The target is the ATP-grasp domain of glutathione synthetase from Prochlorococcus marinus subsp. pastoris.

Target sequence: KLGALRYSHLMAPTIVASKVKDLINFAQINHDVVVKPLGGKGGQGVIRLTKDSPGIKAMIELITSQEQLPVMMQKFIPEVKEGDKRIIIVNGEPIGSINRIPQGGDFRSNLAMGGKAEKTNLTAKEKKICTELSQHFKDEGLFFVGIDVINEMLSEINVTSPTGLREIETLSNKSVSDKVIEKLL

Starting minibinder sequence: MSEEEKIELLERLMALQEKAMKEYGLTFREAEELIRAALKEYMKGNIESFEELDEFAEELFEEFERRNRR

Structure prediction before any mutation:
Amino acid sequence: KLGALRYSHLMAPTIVASKVKDLINFAQINHDVVVKPLGGKGGQGVIRLTKDSPGIKAMIELITSQEQLPVMMQKFIPEVKEGDKRIIIVNGEPIGSINRIPQGGDFRSNLAMGGKAEKTNLTAKEKKICTELSQHFKDEGLFFVGIDVINEMLSEINVTSPTGLREIETLSNKSVSDKVIEKLL
Amino acid sequence: MSEEEKIELLERLMALQEKAMKEYGLTFREAEELIRAALKEYMKGNIESFEELDEFAEELFEEFERRNRR
């Protein structure tokens, strides 16, 4: 997750901090934010806050364990209601994508949380994001990567699972895995 | 191969690439070359299981590390 900060120009405004003062200032500037845990703590602990949320200081203190643990805070992208696109990138080349639509008023769109997959294509801006990330993925040995894009802004880089590959194959009626294997041989 | 087998193969290659670079200190290209060699042996049928694939790839990483460690 921290590796994505070097590409902050591709993302909605983002900060990594532990101090309440810094996080509240970020929320004041950006008005509507999401807070995400770092590392292996509870992967789905994403919380949405606004600059005027009652008890925002106490919530930030809780999330950071009294300023002991850094968290990632990003400007909320309301267009997530229209989808969070997962793009699968192999050896720096985008191979397939799905759009994940959040369900039931929940802003979280990942498929494990009840989001629904739909077929999608890459926009020119999304292709540019993939191109810009290509060298980084190659340099780090991340030849199979999923990235998340909302409203043509990078939201996350995922290197630990090919989440979405099965859904891409199902929705496209084509084997994306054959293409990946071919590129590796 | 079934689609499930292809997906599992890719998951294992991904884990092996990360292991090669993070645990054995290989560069991206070094790891890619060794993993491609293991994949070719798997596709030829000379490696018959994913467990055997993992073992074969790790032997290549260990050998590479031994020859290049200072």

All structures and binding effects here are computed predictions, not measurements.

With the starting design as the reference, what happens when the binder's Lys22 goes to His in helix 1 and Arg36 to Leu in helix 2? The variant is predicted to weaken binding and is dropped. Lys22 formed a salt bridge with the target's Glu140, and Arg36 lay against its Leu184 and Leu185. The variant has no reliable pose, so neither change can be singled out.

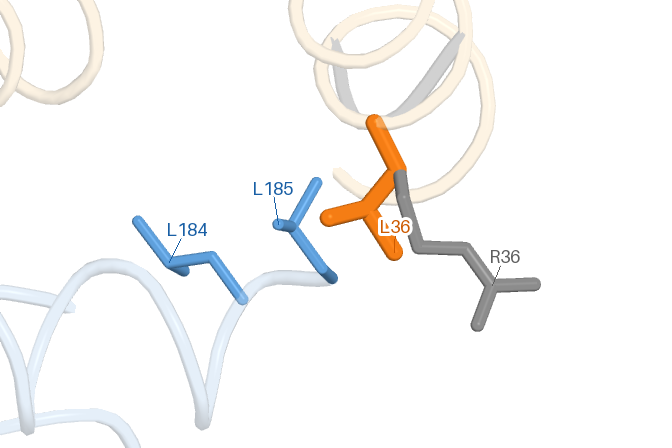
Arg36 to Leu near the target's Leu184 and Leu185, with the variant laid onto the earlier pose (old side chain gray, new orange, target residues blue). Throughout, dashed lines are the polar contacts of just the one model drawn; some don't hold up in repeat predictions, and the text doesn't count them.

What about Leu10 to Phe, in helix 1? This is predicted to weaken binding, so Leu stays. It nestles against the target's Ser177, Val180 and Ile181. With Phe the binder cannot be placed confidently, perhaps because the ring is too bulky for that spot.

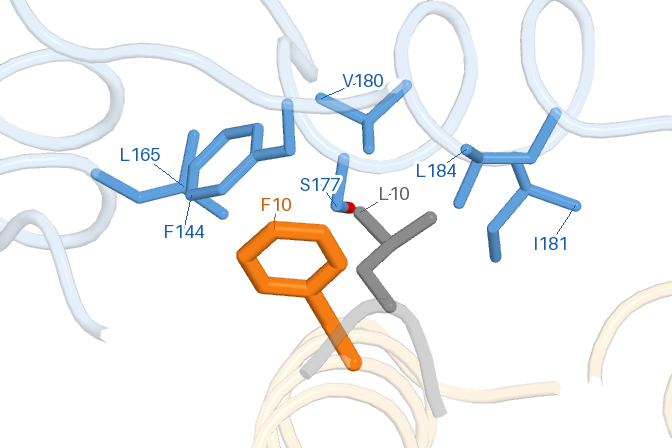
Leu10 to Phe, with the target's Ser177, Val180 and Ile181.

How does Glu11 to Ile in helix 1 fare alongside Lys40 to Ser in helix 2? Predicted binding weakens, and the reference stands. Glu11 rested on the target's Pro162, while Lys40 only grazed its Leu185. No dependable pose emerges, leaving the cause open.

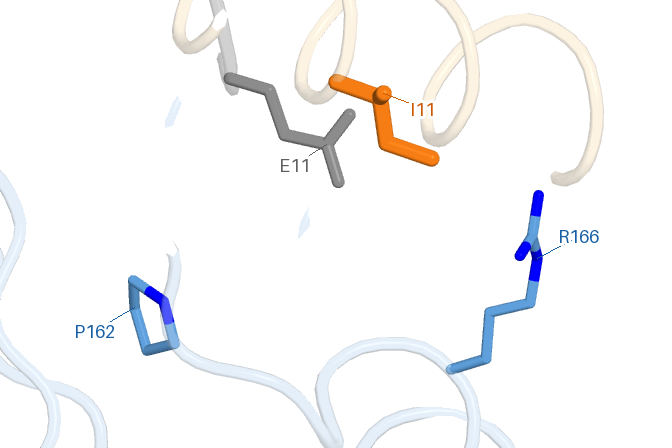
Glu11 to Ile, with the target's Pro162 and Arg166.

What does Phe28 to His do in helix 2? It is predicted to strengthen binding, and the variant becomes the reference. Phe lay against the target's Lys138, Gly141 and Phe143, whereas the smaller, more polar His meets Leu142.

Helix 1 changes partners too. Its Gln17 leaves the target's Phe143, and Met21 leaves Glu140 and Gly141. In exchange, Leu10 reaches the target's Leu165, Glu18 meets Thr160, and Glu11 forms a salt bridge with Arg166. The benefit may come from this broader resettling.

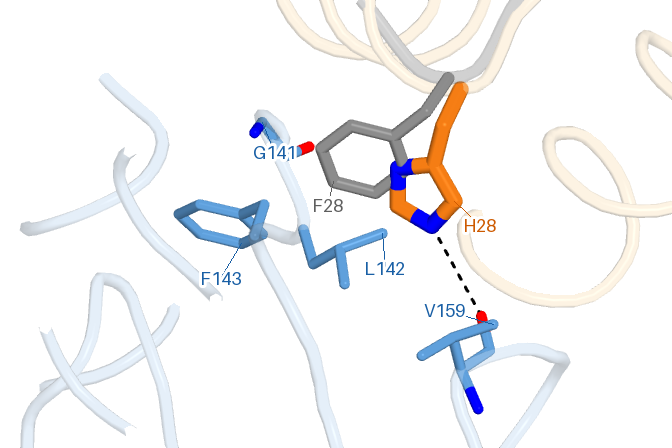
Phe28 to His by the target's Gly141, Leu142 and Phe143, with the old binder laid onto the new pose.

Suppose Ile7 goes to Leu and Lys40 to Arg? The pair is predicted to strengthen binding, and both enter the reference. In helix 1, Leu7 keeps Ile's contacts with the target's Arg166 and Glu169 and adds the hydrophobic Leu165. In helix 2, the longer Arg40 hydrogen-bonds to the backbone of the target's Leu185, which Lys only brushed. Either gain could outweigh the lost contact between binder Lys6 and target Ser177.

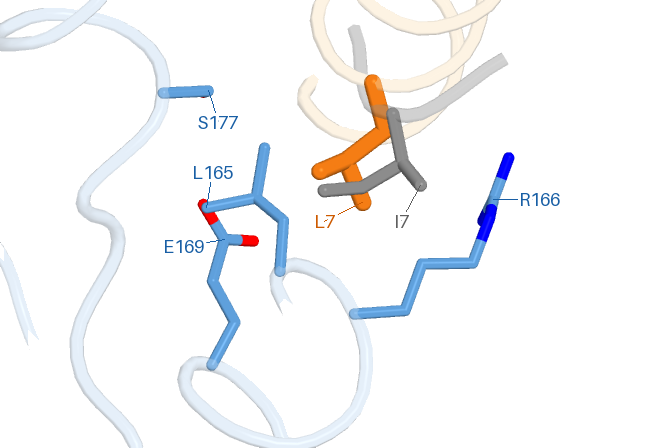
Ile7 to Leu, with the target's Leu165, Arg166 and Glu169.

What follows from Leu10 to Ile with Leu39 to Phe, in helix 2? Stronger binding is predicted, and both are carried forward. Ile10 has the same partners as Leu, while the larger Phe39 covers the target's Ile181 as well as Leu184 and Leu185. Binder Leu7 also reaches target Ser177, and Arg36 hydrogen-bonds to the backbone of target Lys183, though Met43 loses Leu185. Fuller coverage of this hydrophobic helix is a plausible reason, but neither change is tested alone.

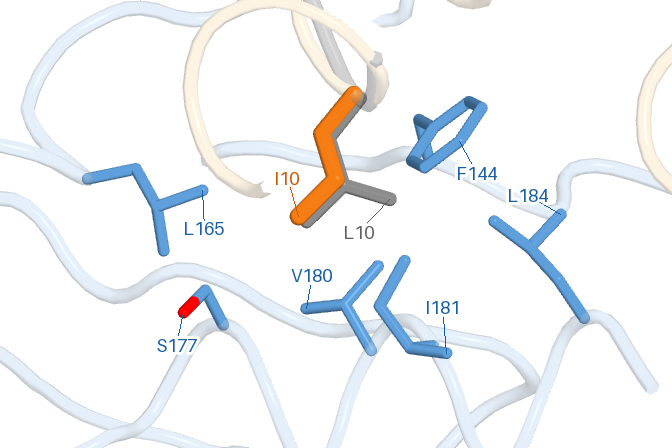
Leu10 to Ile, with the target's Leu165, Ser177, Val180 and Ile181.

What is the effect of Glu4 to Lys and Leu13 to Ala, both in helix 1? They are predicted to weaken binding greatly and are discarded. Glu4 paired with the target's Arg166, whereas the positively charged Lys finds no lasting partner. Leu13 lay on the target's Leu184, but Ala touches Phe144 instead. Binder Leu7 and Phe39 also lose target Ser177 and Ile181, respectively, suggesting a shifted fit.

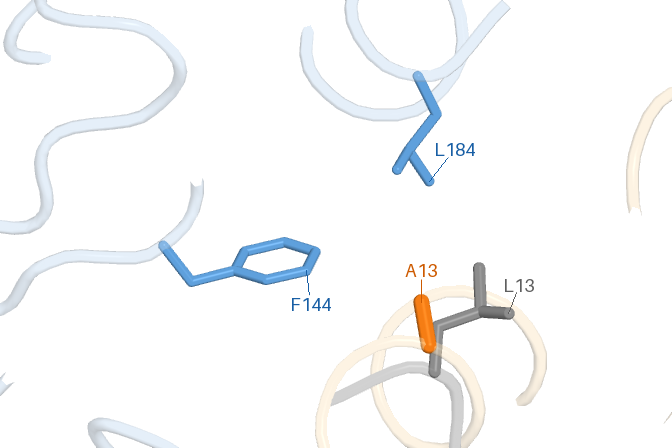
Leu13 to Ala, with the target's Phe144 and Leu184.

What if Ile10 returns to Leu and His28 to Phe? A large loss of binding is predicted, so the reference is unchanged. Leu10 retains Ile's partners, but Phe28 touches the target's Gly141 and Leu142 where His touched Leu142 and Val159. Binder Met14 comes away from target Ser161, and Arg29 loses its hydrogen bond to the backbone of target Lys138. This fits the earlier preference for His28, although Leu10 may contribute.

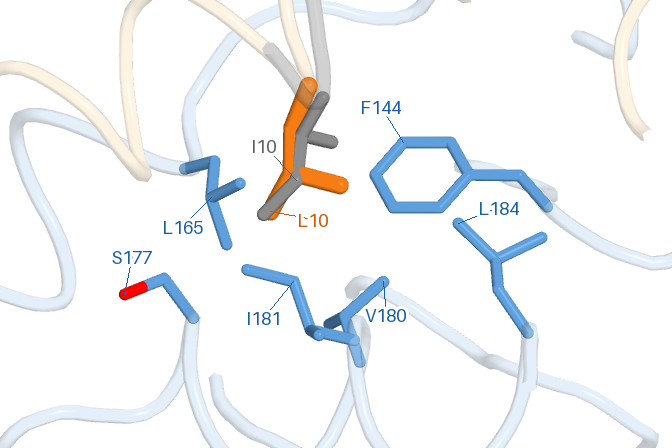
Ile10 to Leu, with the target's Leu165, Ser177, Val180 and Ile181.

How does Gln17 to Glu, in helix 1, compare? It is predicted to strengthen binding and joins the reference. Both side chains merely skim the target's Phe144, so the contacts do not explain why the added negative charge helps.

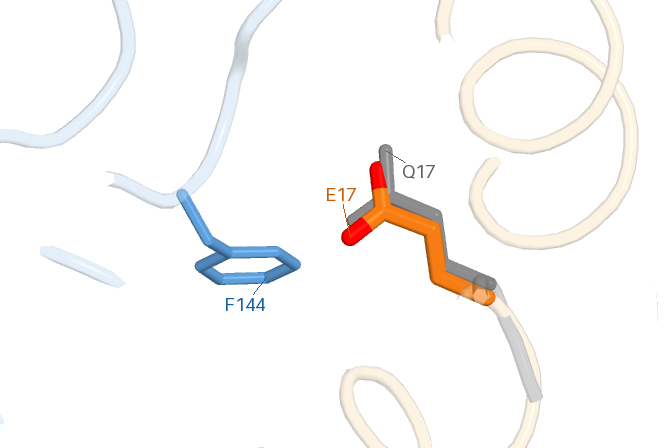
Gln17 to Glu, with the target's Phe144.

And Glu11 to Met? This is predicted to weaken binding sharply, and Glu is retained. Glu11 both lies against the target's Arg166 and forms a salt bridge with it. Neutral Met hardly reaches that arginine, and binder Met14 loses its packing against target Ser161. The charge pair probably helps hold helix 1 in place.

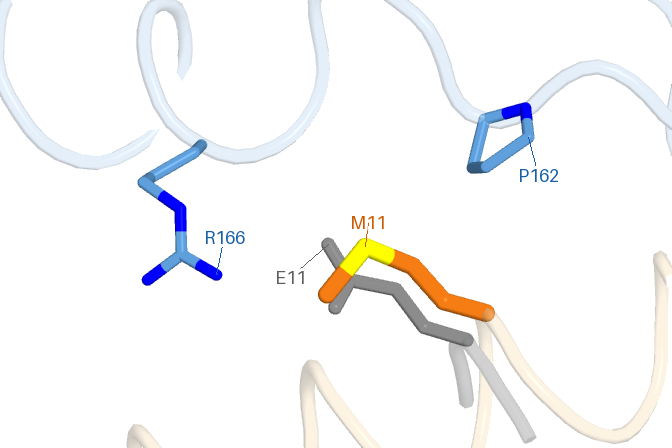
Glu11 to Met, with the target's Pro162 and Arg166.

What happens when Glu4 to Gln accompanies Leu13 to Ala? Predicted binding falls steeply, and neither is kept. Gln4 replaces the salt bridge to the target's Arg166 with a hydrogen bond. Ala13 again trades the target's Leu184 for Phe144, and binder Phe39 again loses target Ile181. Since a gentler change at position 4 also fares badly, suspicion falls on the shared Ala13.

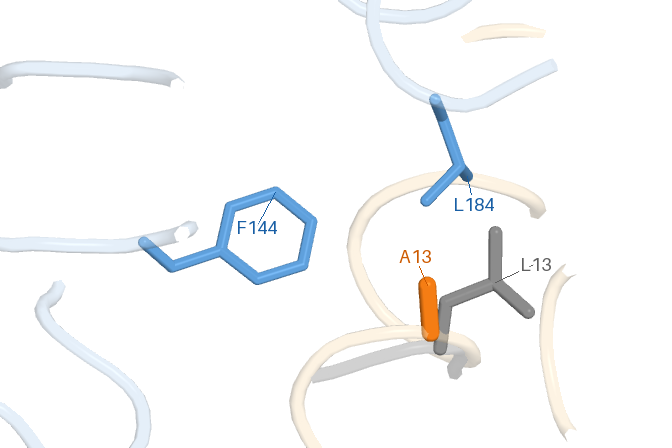
Leu13 to Ala, with the target's Phe144 and Leu184.

What comes of Leu7 to Ala? The change is predicted to weaken binding and is set aside. Leu spans the target's Leu165, Arg166, Glu169 and Ser177, while Ala only brushes Arg166 and Ser177. Binder Glu3 also loses its hydrogen bond to target Ser177. A methyl group seems too small to fill this space.

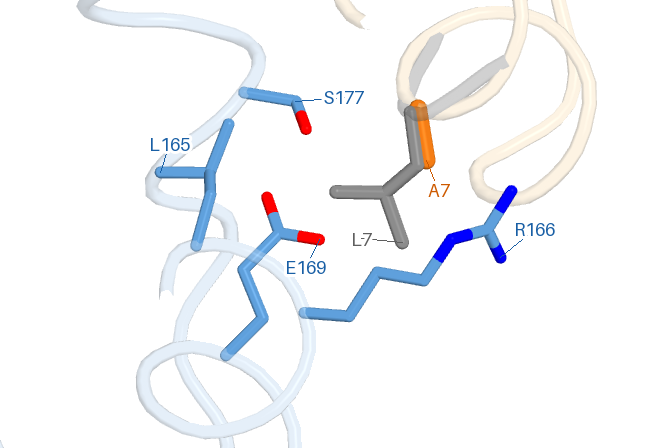
Leu7 to Ala, with the target's Leu165, Arg166, Glu169 and Ser177.

How do Met14 to Phe and Glu18 to Gln fare in helix 1? Together they are predicted to weaken binding severely, so the reference holds. Met14 lay on the target's Phe144 and Ser161, with a backbone hydrogen bond to the serine; Phe touches Phe144 and Pro162 instead. Gln18 stays on the target's Thr160 but lacks Glu's hydrogen bond to Ser161. Binder Leu13 also leaves target Leu184. Losing hold of Ser161 may be the cost, and both changes are implicated.

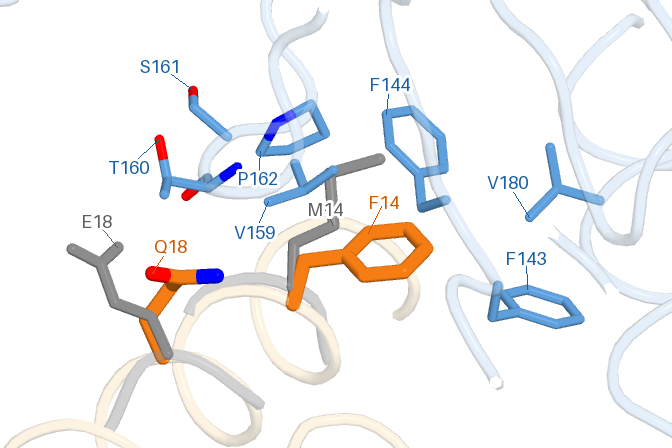
Met14 to Phe and Glu18 to Gln, with the target's Phe144, Thr160, Ser161 and Pro162.

What about Glu4 to Leu with Leu7 to Met? Predicted binding is about the same, and the reference stays. Leu4 gives up the salt bridge to the target's Arg166, while Met7 keeps all of Leu7's partners except Ser177. Unless Met compensates, that bridge looks dispensable, which again points to Ala13 in the earlier losses.

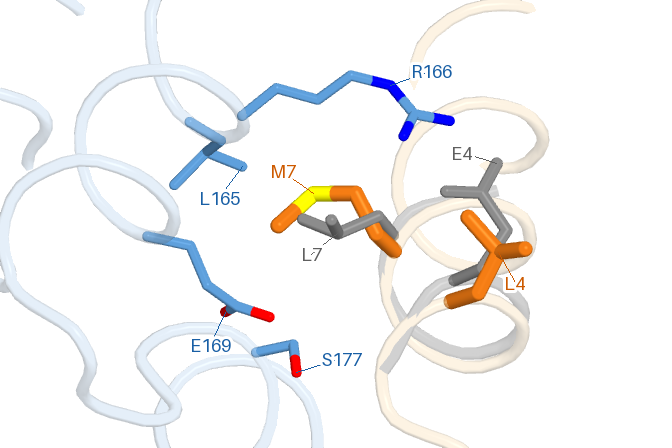
Glu4 to Leu and Leu7 to Met, with the target's Leu165, Arg166, Glu169 and Ser177.

Suppose Lys6 goes to Val in helix 1, and Phe39 back to Leu? This is predicted to weaken binding greatly, and both are rejected. Lys6 formed a salt bridge with the target's Asp178, and both it and Phe39 lay against Ile181. The shorter side chains may loosen that grip, but there is no trustworthy pose to confirm it.

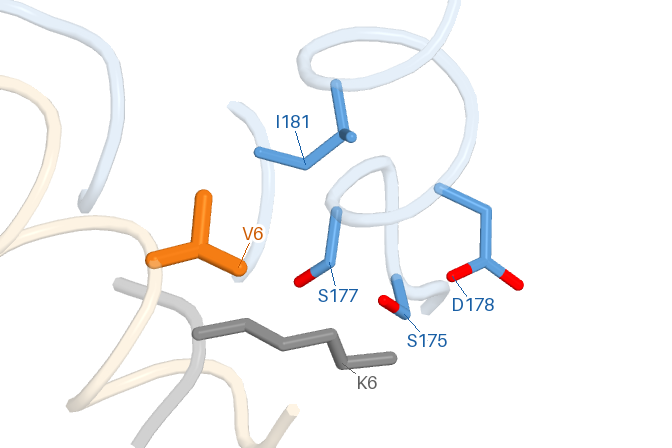
Lys6 to Val, with the target's Asp178 and Ile181.

What results from Ile10 to Leu with Glu18 to Asp? Weaker binding is predicted, and the reference is kept. Leu10 again preserves Ile's partners. The shorter Asp18 keeps the charge but scarcely reaches the target's Thr160 and Ser161, losing the hydrogen bond. Binder Leu7, Leu13 and Met14 each lose packing too. Reach may matter at position 18, though Leu10 could share the blame.

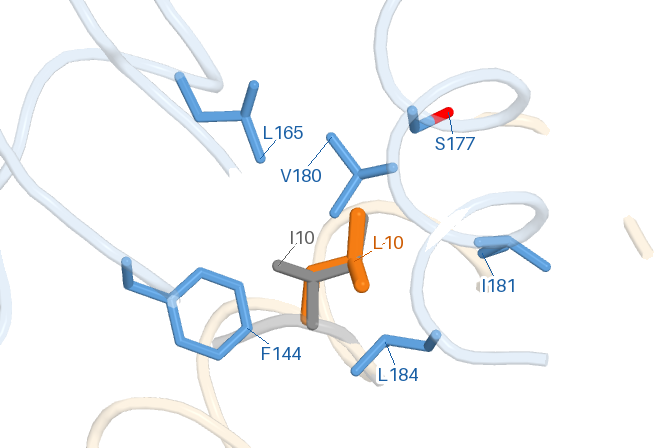
Ile10 to Leu, with the target's Leu165, Ser177, Val180 and Ile181.

The best design overall carries Ile7 to Leu, Leu10 to Ile, Gln17 to Glu, Phe28 to His, Leu39 to Phe and Lys40 to Arg. It is predicted to bind far more strongly than the start, with a confidently modelled interface.

Final sequence: MSEEEKLELIERLMALEEKAMKEYGLTHREAEELIRAAFREYMKGNIESFEELDEFAEELFEEFERRNRR

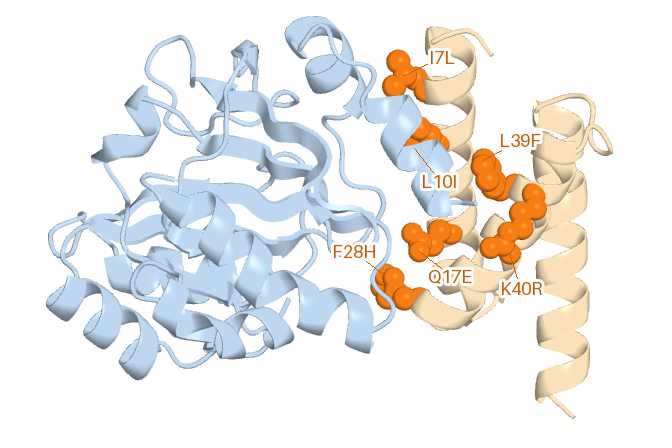
The final complex, with the target pale blue, the binder pale orange and side chains that differ from the start as orange spheres.

The predictions favor hydrophobic cover for the target's Leu165, Val180, Ile181, Leu184 and Leu185. The binder supplies it with Leu or perhaps Met at 7, Ile at 10, Leu at 13 and Phe at 39, though the last three choices rest on paired changes.

Around that core, they favor the binder's Glu11 against target Arg166, His28 against Leu142 and Val159, and Glu17 for reasons unexplained. With less certainty, they support the binder's Lys6 at target Asp178, Met14 and Glu18 at Ser161, and Arg40 at the backbone of Leu185. They argue against Ala at binder position 7 and probably 13, an aromatic ring at 10, Phe at 28, and losing the acid at 11.